Substitutions in a nanobody modelled against a WXG100 family protein

The target was a WXG100 family type VII secretion protein from Chloroflexota, or possibly one domain of it. The binding site lay almost entirely on its helices, and the binder was a 120-residue nanobody (VHH), numbered here sequentially along the chain. All structures and binding outcomes below came from computational prediction, and none was measured.

Target sequence: MTEITVVDFNATESGAMTLIDVFENLQKQIAMIAFAMDHISETGRGEWIEALQDDMENLMDQIDNASVVAVELSEFLLNMVVTFRGYLTVDDDFGEDF

Starting nanobody: EVQLVESGGGLVQAGGSLRLSCAASGFTISNYITTWYRQAPGKEREWVAAIAKLDIIDYADSVKGRFTISRDNSKNTVYLQMNSLKPEDTAVYYCNVRILDSSGSWQRYWGQGTQVTVSS

Here is the predicted structure of the unmutated complex.
Amino acid sequence: MTEITVVDFNATESGAMTLIDVFENLQKQIAMIAFAMDHISETGRGEWIEALQDDMENLMDQIDNASVVAVELSEFLLNMVVTFRGYLTVDDDFGEDF
Amino acid sequence: EVQLVESGGGLVQAGGSLRLSCAASGFTISNYITTWYRQAPGKEREWVAAIAKLDIIDYADSVKGRFTISRDNSKNTVYLQMNSLKPEDTAVYYCNVRILDSSGSWQRYWGQGTQVTVSS
């Protein structure tokens, strides 16, 4: 019997797309919070409001950096699925014993 | 050098349209939130519209349905299409971005503004 680990290609593809969706939704919500903070009148701003805005923008930047990694991981996983399907599947002409 | 240059302002009759441009240099505008503000004489600066990554967009209630913000990444430019203009839209319009500098500090940049005047 084979010792090859069986990859669930459908679950891997689904997980990769979910990861992308989660980060996009997070980016959207953080952007909407940033927009709301920008609505505060400049005459109503204090140094602590500015510091909070800086913190929110740092968080948004960190989420953006993480989403780049998440997209790269998702693309790697999807490419791996395509590649290993080719290796684990007998040649189409050869494997078409059906 | 980071620079924002607004253009496209002018005199227009009520009901008319103008398209403002915010041309960016020294950074990639699509990496940051670009915000349009306006300020009429004797009034506080008013938030008008913003565009972030993934074309996430919001508008002030007073302009929603009449103004459209957009971005052309190939020209590194953000636009504000203003339709159905009213005399109360008369103001100097500014674009603004906050950019993370190499020291890890957020810096706010403003353009010089472009005048929009809407006559009755």

In the starting model, the nanobody's Ile33 (CDR1), Trp47 (framework), and Ala50, Ala52, Ile56 and Asp58 (CDR2) gathered around target Phe35. Nearby, its Lys53 paired with target Asp64, while its CDR3 reached the stretch from target Gln53 to Asp61. Each mutant was made from the running best, initially this design, and compared with it.

1. S105R+W106R gave a predicted gain and became the running best. In CDR3, Ser105 had made no steady contact, whereas Arg105 lay against target Ala51 and formed a salt bridge with Asp54. Trp106 had rested on target Glu57 and Asp61; Arg106 formed salt bridges with both, kept the hydrogen bond to Asn58 and added a backbone hydrogen bond to Asp54. Positive side chains probably suited this cluster of carboxylates, although the comparison did not separate the two substitutions.

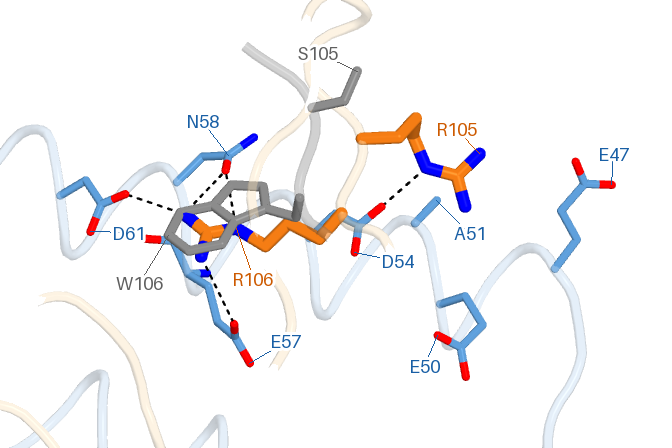
S105R+W106R near target Ala51, Asp54, Glu57, Asn58 and Asp61, with old side chains in gray, new ones in orange and target residues in blue. These views use one predicted model apiece and draw its polar contacts as dashes; the text goes by what most predictions agree on, which may be fewer bonds.

2. With L54R, predicted affinity rose, and the mutant became the running best. Leu54 in CDR2 had touched target Glu24 and Gln27. Arg54 stayed against Gln27 and also reached target Asp64 with a salt bridge and Ser67 with a hydrogen bond, polar interactions that leucine cannot offer and that plausibly explained the gain. Elsewhere, nanobody Thr35 and Tyr37 acquired hydrogen bonds to target Asp38.

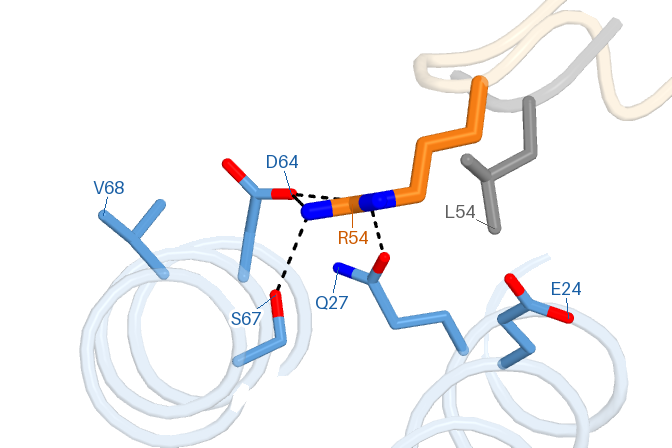
L54R with target Glu24, Gln27, Asp64 and Ser67.

3. I51A+D58Q was computed to be unfavorable and was dropped. CDR2 position 51 only grazed target Phe35 with either side chain, and Gln58 lay against target Met32 and Phe35 just as Asp58 had. The contacts did not explain the loss.

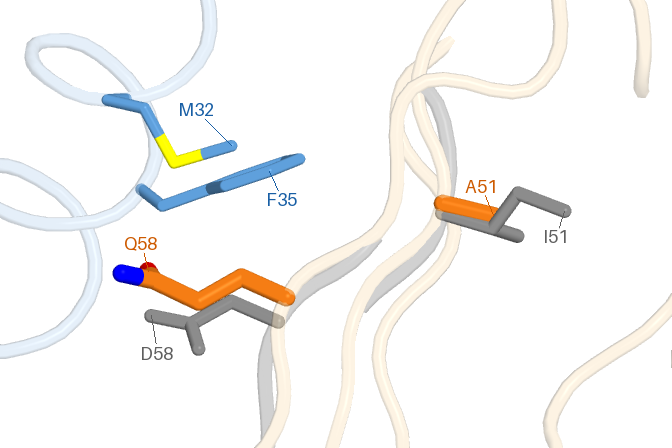
I51A+D58Q with target Met32 and Phe35.

4. A50I+R54N produced a large predicted loss and was discarded. The mutant could not be placed reliably on the target, so its contacts were unknown. Ala50 had sat against target Phe35, where the bulkier isoleucine may not have fitted, while asparagine lacks the charge and reach with which Arg54 had engaged target Asp64. Either substitution could have been responsible.

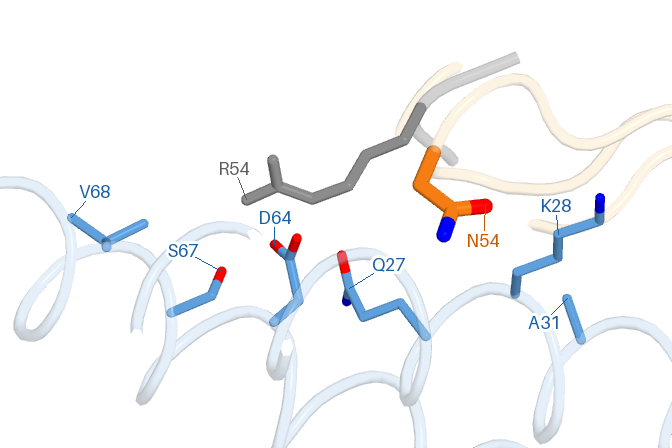
R54N, laid onto the earlier design's pose, with target Gln27, Asp64 and Ser67.

5. Predicted affinity fell sharply with R98M, which was not kept. Arg98 in CDR3 had formed salt bridges with target Glu50, Asp54 and Glu57, hydrogen-bonded to the Glu50 backbone and leaned on Gln53. No dependable binding mode emerged with methionine. Because that side chain is long and flexible but neutral, the result suggested that arginine's charged tip mattered more than its length.

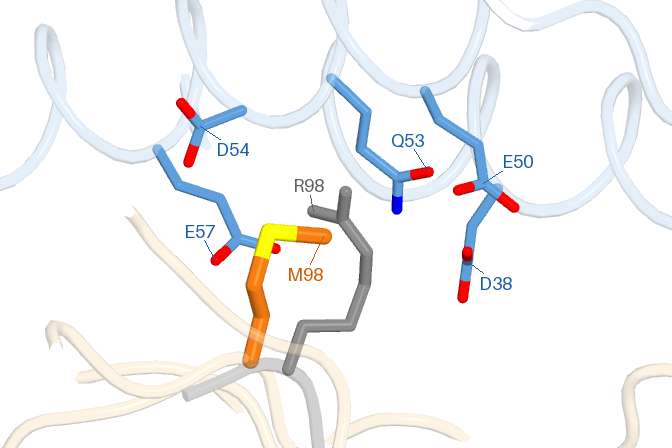
R98M with target Glu50, Gln53, Asp54 and Glu57.

6. T35S+K53F was computed to be strongly unfavorable and was set aside. Thr35 in CDR1 had hydrogen-bonded to target Asp38, and Lys53 in CDR2 had paired with target Asp61 and Asp64. The mutant's position on the target was uncertain. Serine retains a hydroxyl, so a rigid aromatic ring beside the aspartates seemed the likelier difficulty, but neither substitution was tested alone.

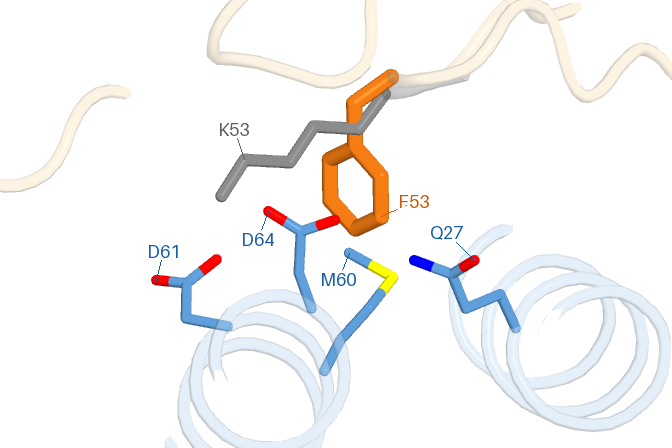
K53F with target Met60, Asp61 and Asp64.

7. R54N+R98L+R108H led to a large predicted loss and was not carried forward. It removed the salt bridges from Arg54 to target Asp64, from Arg98 to target Glu50, Asp54 and Glu57, and from CDR3 Arg108 to target Asp38 and Glu50. No trustworthy pose remained. Given mutant 5, losing Arg98 may have been enough, leaving the other contributions unresolved.

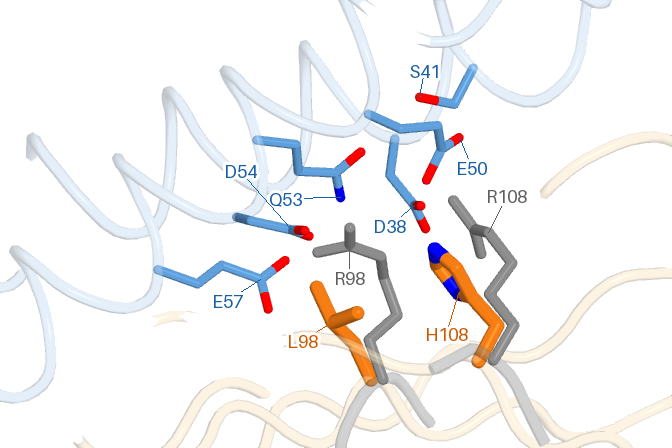
R98L+R108H, laid onto the earlier design's pose, with target Asp38, Glu50, Asp54 and Glu57.

8. R105V lowered predicted affinity, so the running best stood. Short, nonpolar Val105 made no steady contact, giving up arginine's packing on target Ala51 and its salt bridge with Asp54. The neighboring nanobody residues Gly104 and Arg106 also lost their backbone hydrogen bonds to target Asn58 and Asp54, respectively. This single substitution suggested that Arg105 helped to seat the surrounding loop.

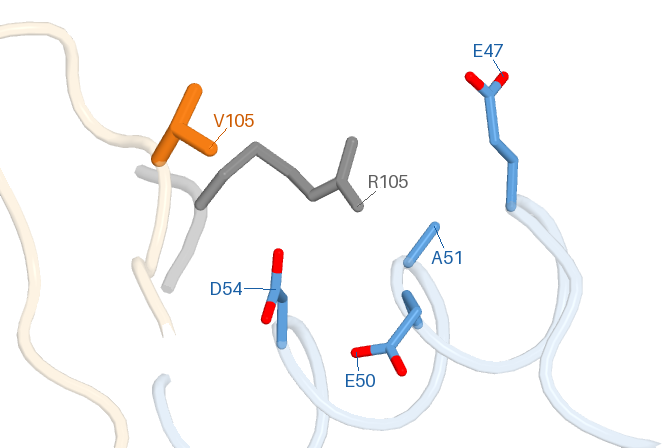
R105V with target Glu47, Glu50, Ala51 and Asp54.

9. For I57G+R105Y the predicted loss was large, and the mutant was dropped. Tyr105 only brushed target Asp54, with which arginine had formed a salt bridge. CDR2 position 57 scarcely touched target Met32 and Phe35 before or after, but the adjacent nanobody Ile56 came away from Phe35. Glycine may have loosened CDR2, adding to the cost of the lost charge.

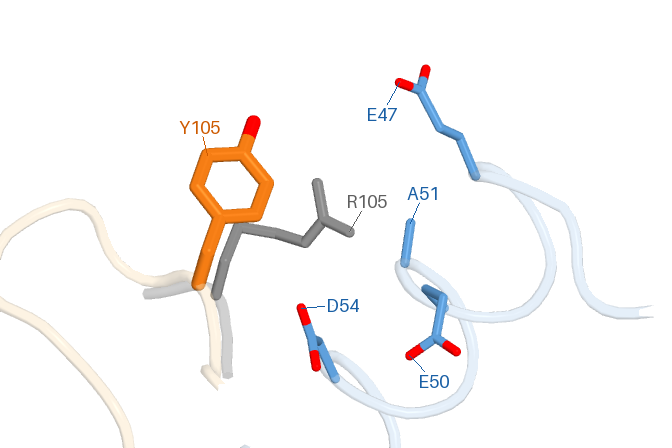
R105Y with target Glu47, Glu50, Ala51 and Asp54.

10. K53R+R106W was computed to be unfavorable and was not retained. Arg53 preserved lysine's salt bridges to target Asp61 and Asp64. Trp106 still lay against target Asp54 and Glu57 and hydrogen-bonded to Asn58, but lacked the salt bridges to Glu57 and Asp61 and the backbone hydrogen bond to Asp54. The contacts therefore pointed to position 106, without proving it the cause.

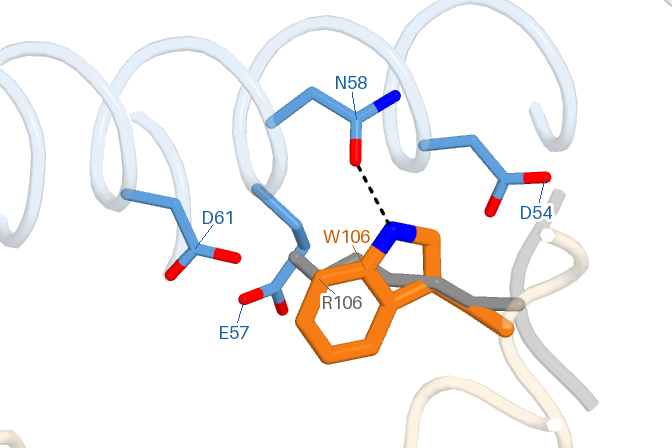
R106W with target Asp54, Glu57, Asn58 and Asp61.

11. With R54S+R105S+R106W, predicted affinity fell steeply, and the running best was unchanged. The mutant gave up the arginines facing target Asp64, Asp54, Glu57 and Asp61, and no reliable complex was obtained. It differed from the starting design only in having serine instead of leucine at position 54, which hinted that a short polar residue served poorly there.

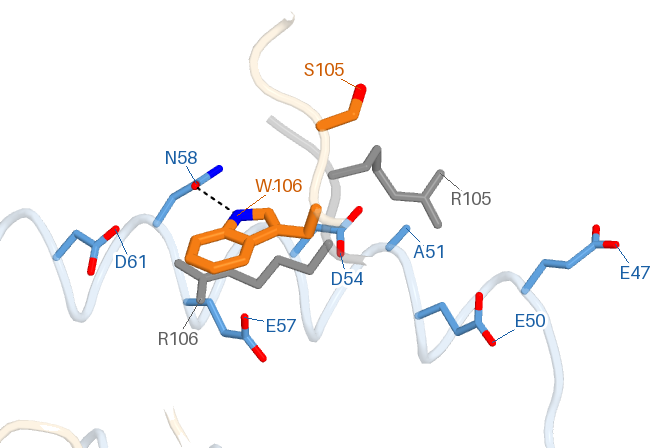
R105S+R106W with target Ala51, Asp54, Glu57, Asn58 and Asp61.

12. G104D+R105Y+R106W gave a predicted loss and was discarded. Neither Asp104 nor Tyr105 held a steady contact, so the Gly104 backbone hydrogen bond to target Asn58 and the Arg105 salt bridge to target Asp54 were gone. Trp106 rested on target Asp54, Glu57 and Asp61 and still hydrogen-bonded to Asn58. Aromatic packing apparently did not compensate for making CDR3 less positive beside these acidic residues.

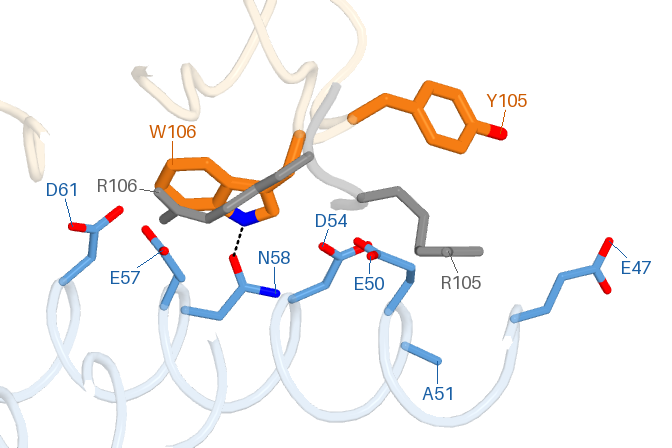
R105Y+R106W with target Ala51, Asp54, Glu57, Asn58 and Asp61.

13. K53L left predicted affinity essentially unchanged and was not adopted. Leu53 stayed against target Asp64 but could not form lysine's salt bridges with Asp61 and Asp64. Those pairings thus appeared dispensable, perhaps because nanobody Arg106 and Arg54 already engaged the same aspartates. The loss in mutant 6 was therefore unlikely to reflect the missing charge alone.

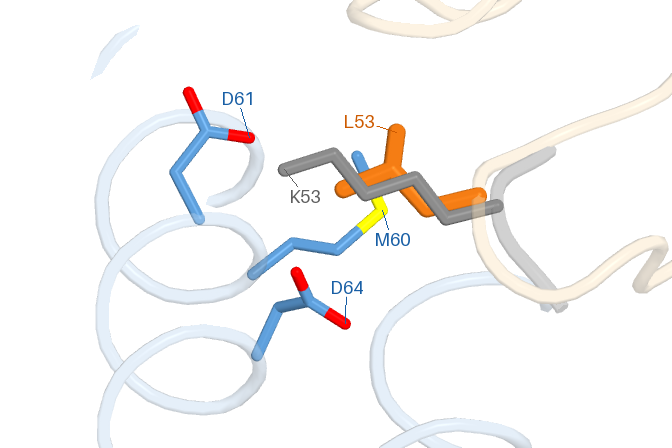
K53L with target Met60, Asp61 and Asp64.

14. R98Y was computed to be highly unfavorable and was dropped. As with methionine, the nanobody found no well-defined position on the target. Tyrosine offers bulk and a hydrogen-bonding hydroxyl, but no charge to balance target Glu50, Asp54 and Glu57, which strengthened the inference that position 98 needed a positive side chain.

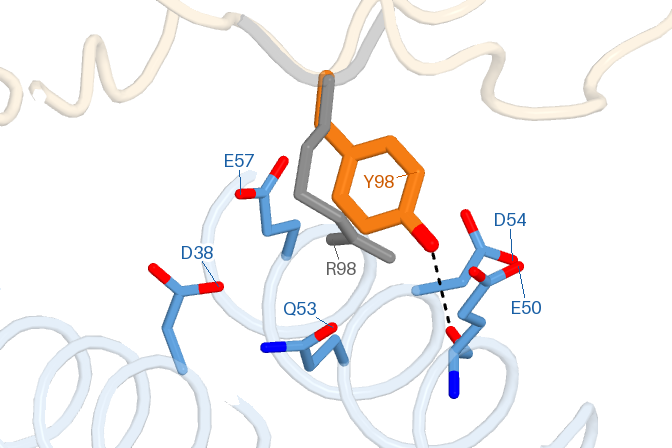
R98Y with target Glu50, Gln53, Asp54 and Glu57.

15. T35R+I57S+G104L raised predicted affinity and became the running best. Where Thr35 had hydrogen-bonded to target Asp38, the longer Arg35 formed salt bridges with both Asp38 and Glu57. Ser57 remained marginal to the interface, and Leu104 kept the backbone hydrogen bond to target Asn58. Nanobody Tyr37 and Arg108 lost their bonds to Asp38, and Arg108 came close to the like-charged target Arg45. The new salt bridges were the most plausible source of the gain, although T35R was not isolated.

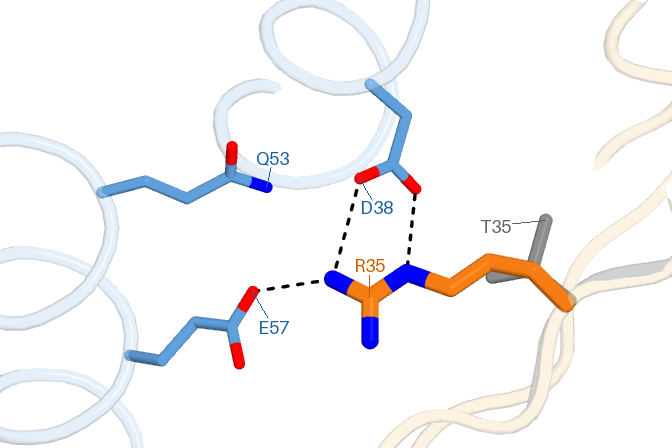
T35R with target Asp38, Gln53 and Glu57.

16. R105E brought a predicted loss and was not kept. Glu105 made no steady contact, consistent with repulsion from target Asp54, the former partner of Arg105. Farther away, nanobody Trp47 lost its packing on target Phe35 and its hydrogen bond to Asp38. New contacts from nanobody Glu44 to target Glu42 and Thr43, and from nanobody Asp58 to target His39, did not offset these losses.

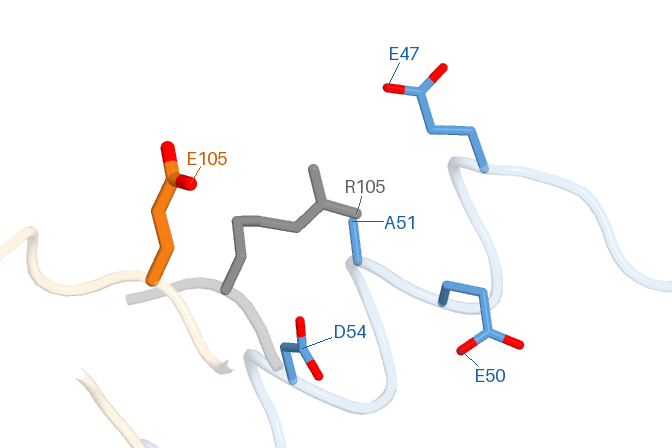
R105E with target Glu47, Glu50, Ala51 and Asp54.

17. L104G made no appreciable difference to predicted affinity, and the running best kept its leucine. Both residues hydrogen-bonded to target Asn58 through the backbone, which requires no side chain. This reversion indicated that the gain in mutant 15 came from T35R, I57S or both.

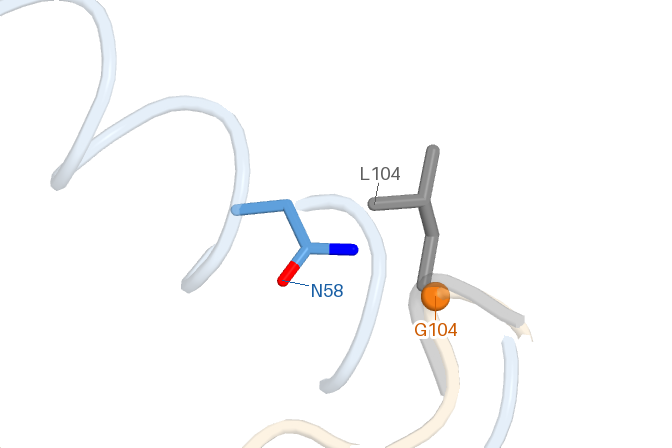
L104G with target Asn58.

The best design overall was mutant 15, which carried T35R+L54R+I57S+G104L+S105R+W106R relative to the start. Its predicted gain over the starting design was large, although its interface was modelled with only moderate confidence.

Final nanobody: EVQLVESGGGLVQAGGSLRLSCAASGFTISNYITRWYRQAPGKEREWVAAIAKRDISDYADSVKGRFTISRDNSKNTVYLQMNSLKPEDTAVYYCNVRILDSSLRRQRYWGQGTQVTVSS

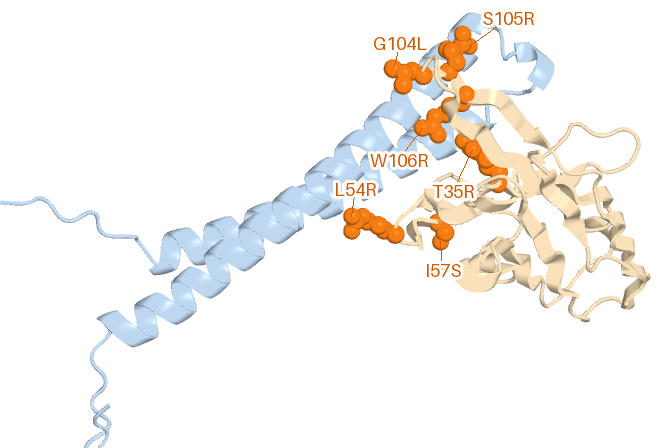
The whole final complex, with the target in pale blue, the nanobody in pale orange and the side chains that differ from the start as orange spheres.

Taken together, the predictions favored a nanobody that enclosed target Phe35 and met the neighboring acidic surface with long, positive side chains. Nanobody Ile33, Trp47, Ala50, Ala52, Ile56 and Asp58 packed around Phe35 in both the starting and final models, though none was varied alone. The clearest requirement was Arg98, facing target Glu50, Asp54 and Glu57. Single substitutions also supported Arg54, reaching target Asp64 and Ser67, and Arg105, reaching target Asp54. Arg106 (toward target Glu57 and Asp61) and Arg35 (toward target Asp38 and Glu57) were favored only in combinations. Charge was not needed everywhere, since position 53 accepted leucine and position 104 accepted glycine or leucine.

The predictions argued against neutral residues at position 98 and against neutral or acidic ones at position 105. Less directly, they disfavored short polar residues at 54 and tryptophan in place of arginine at 106. Isoleucine at 50, phenylalanine at 53 and glycine at 57 each appeared only in combinations with large predicted losses, and so remained suspect.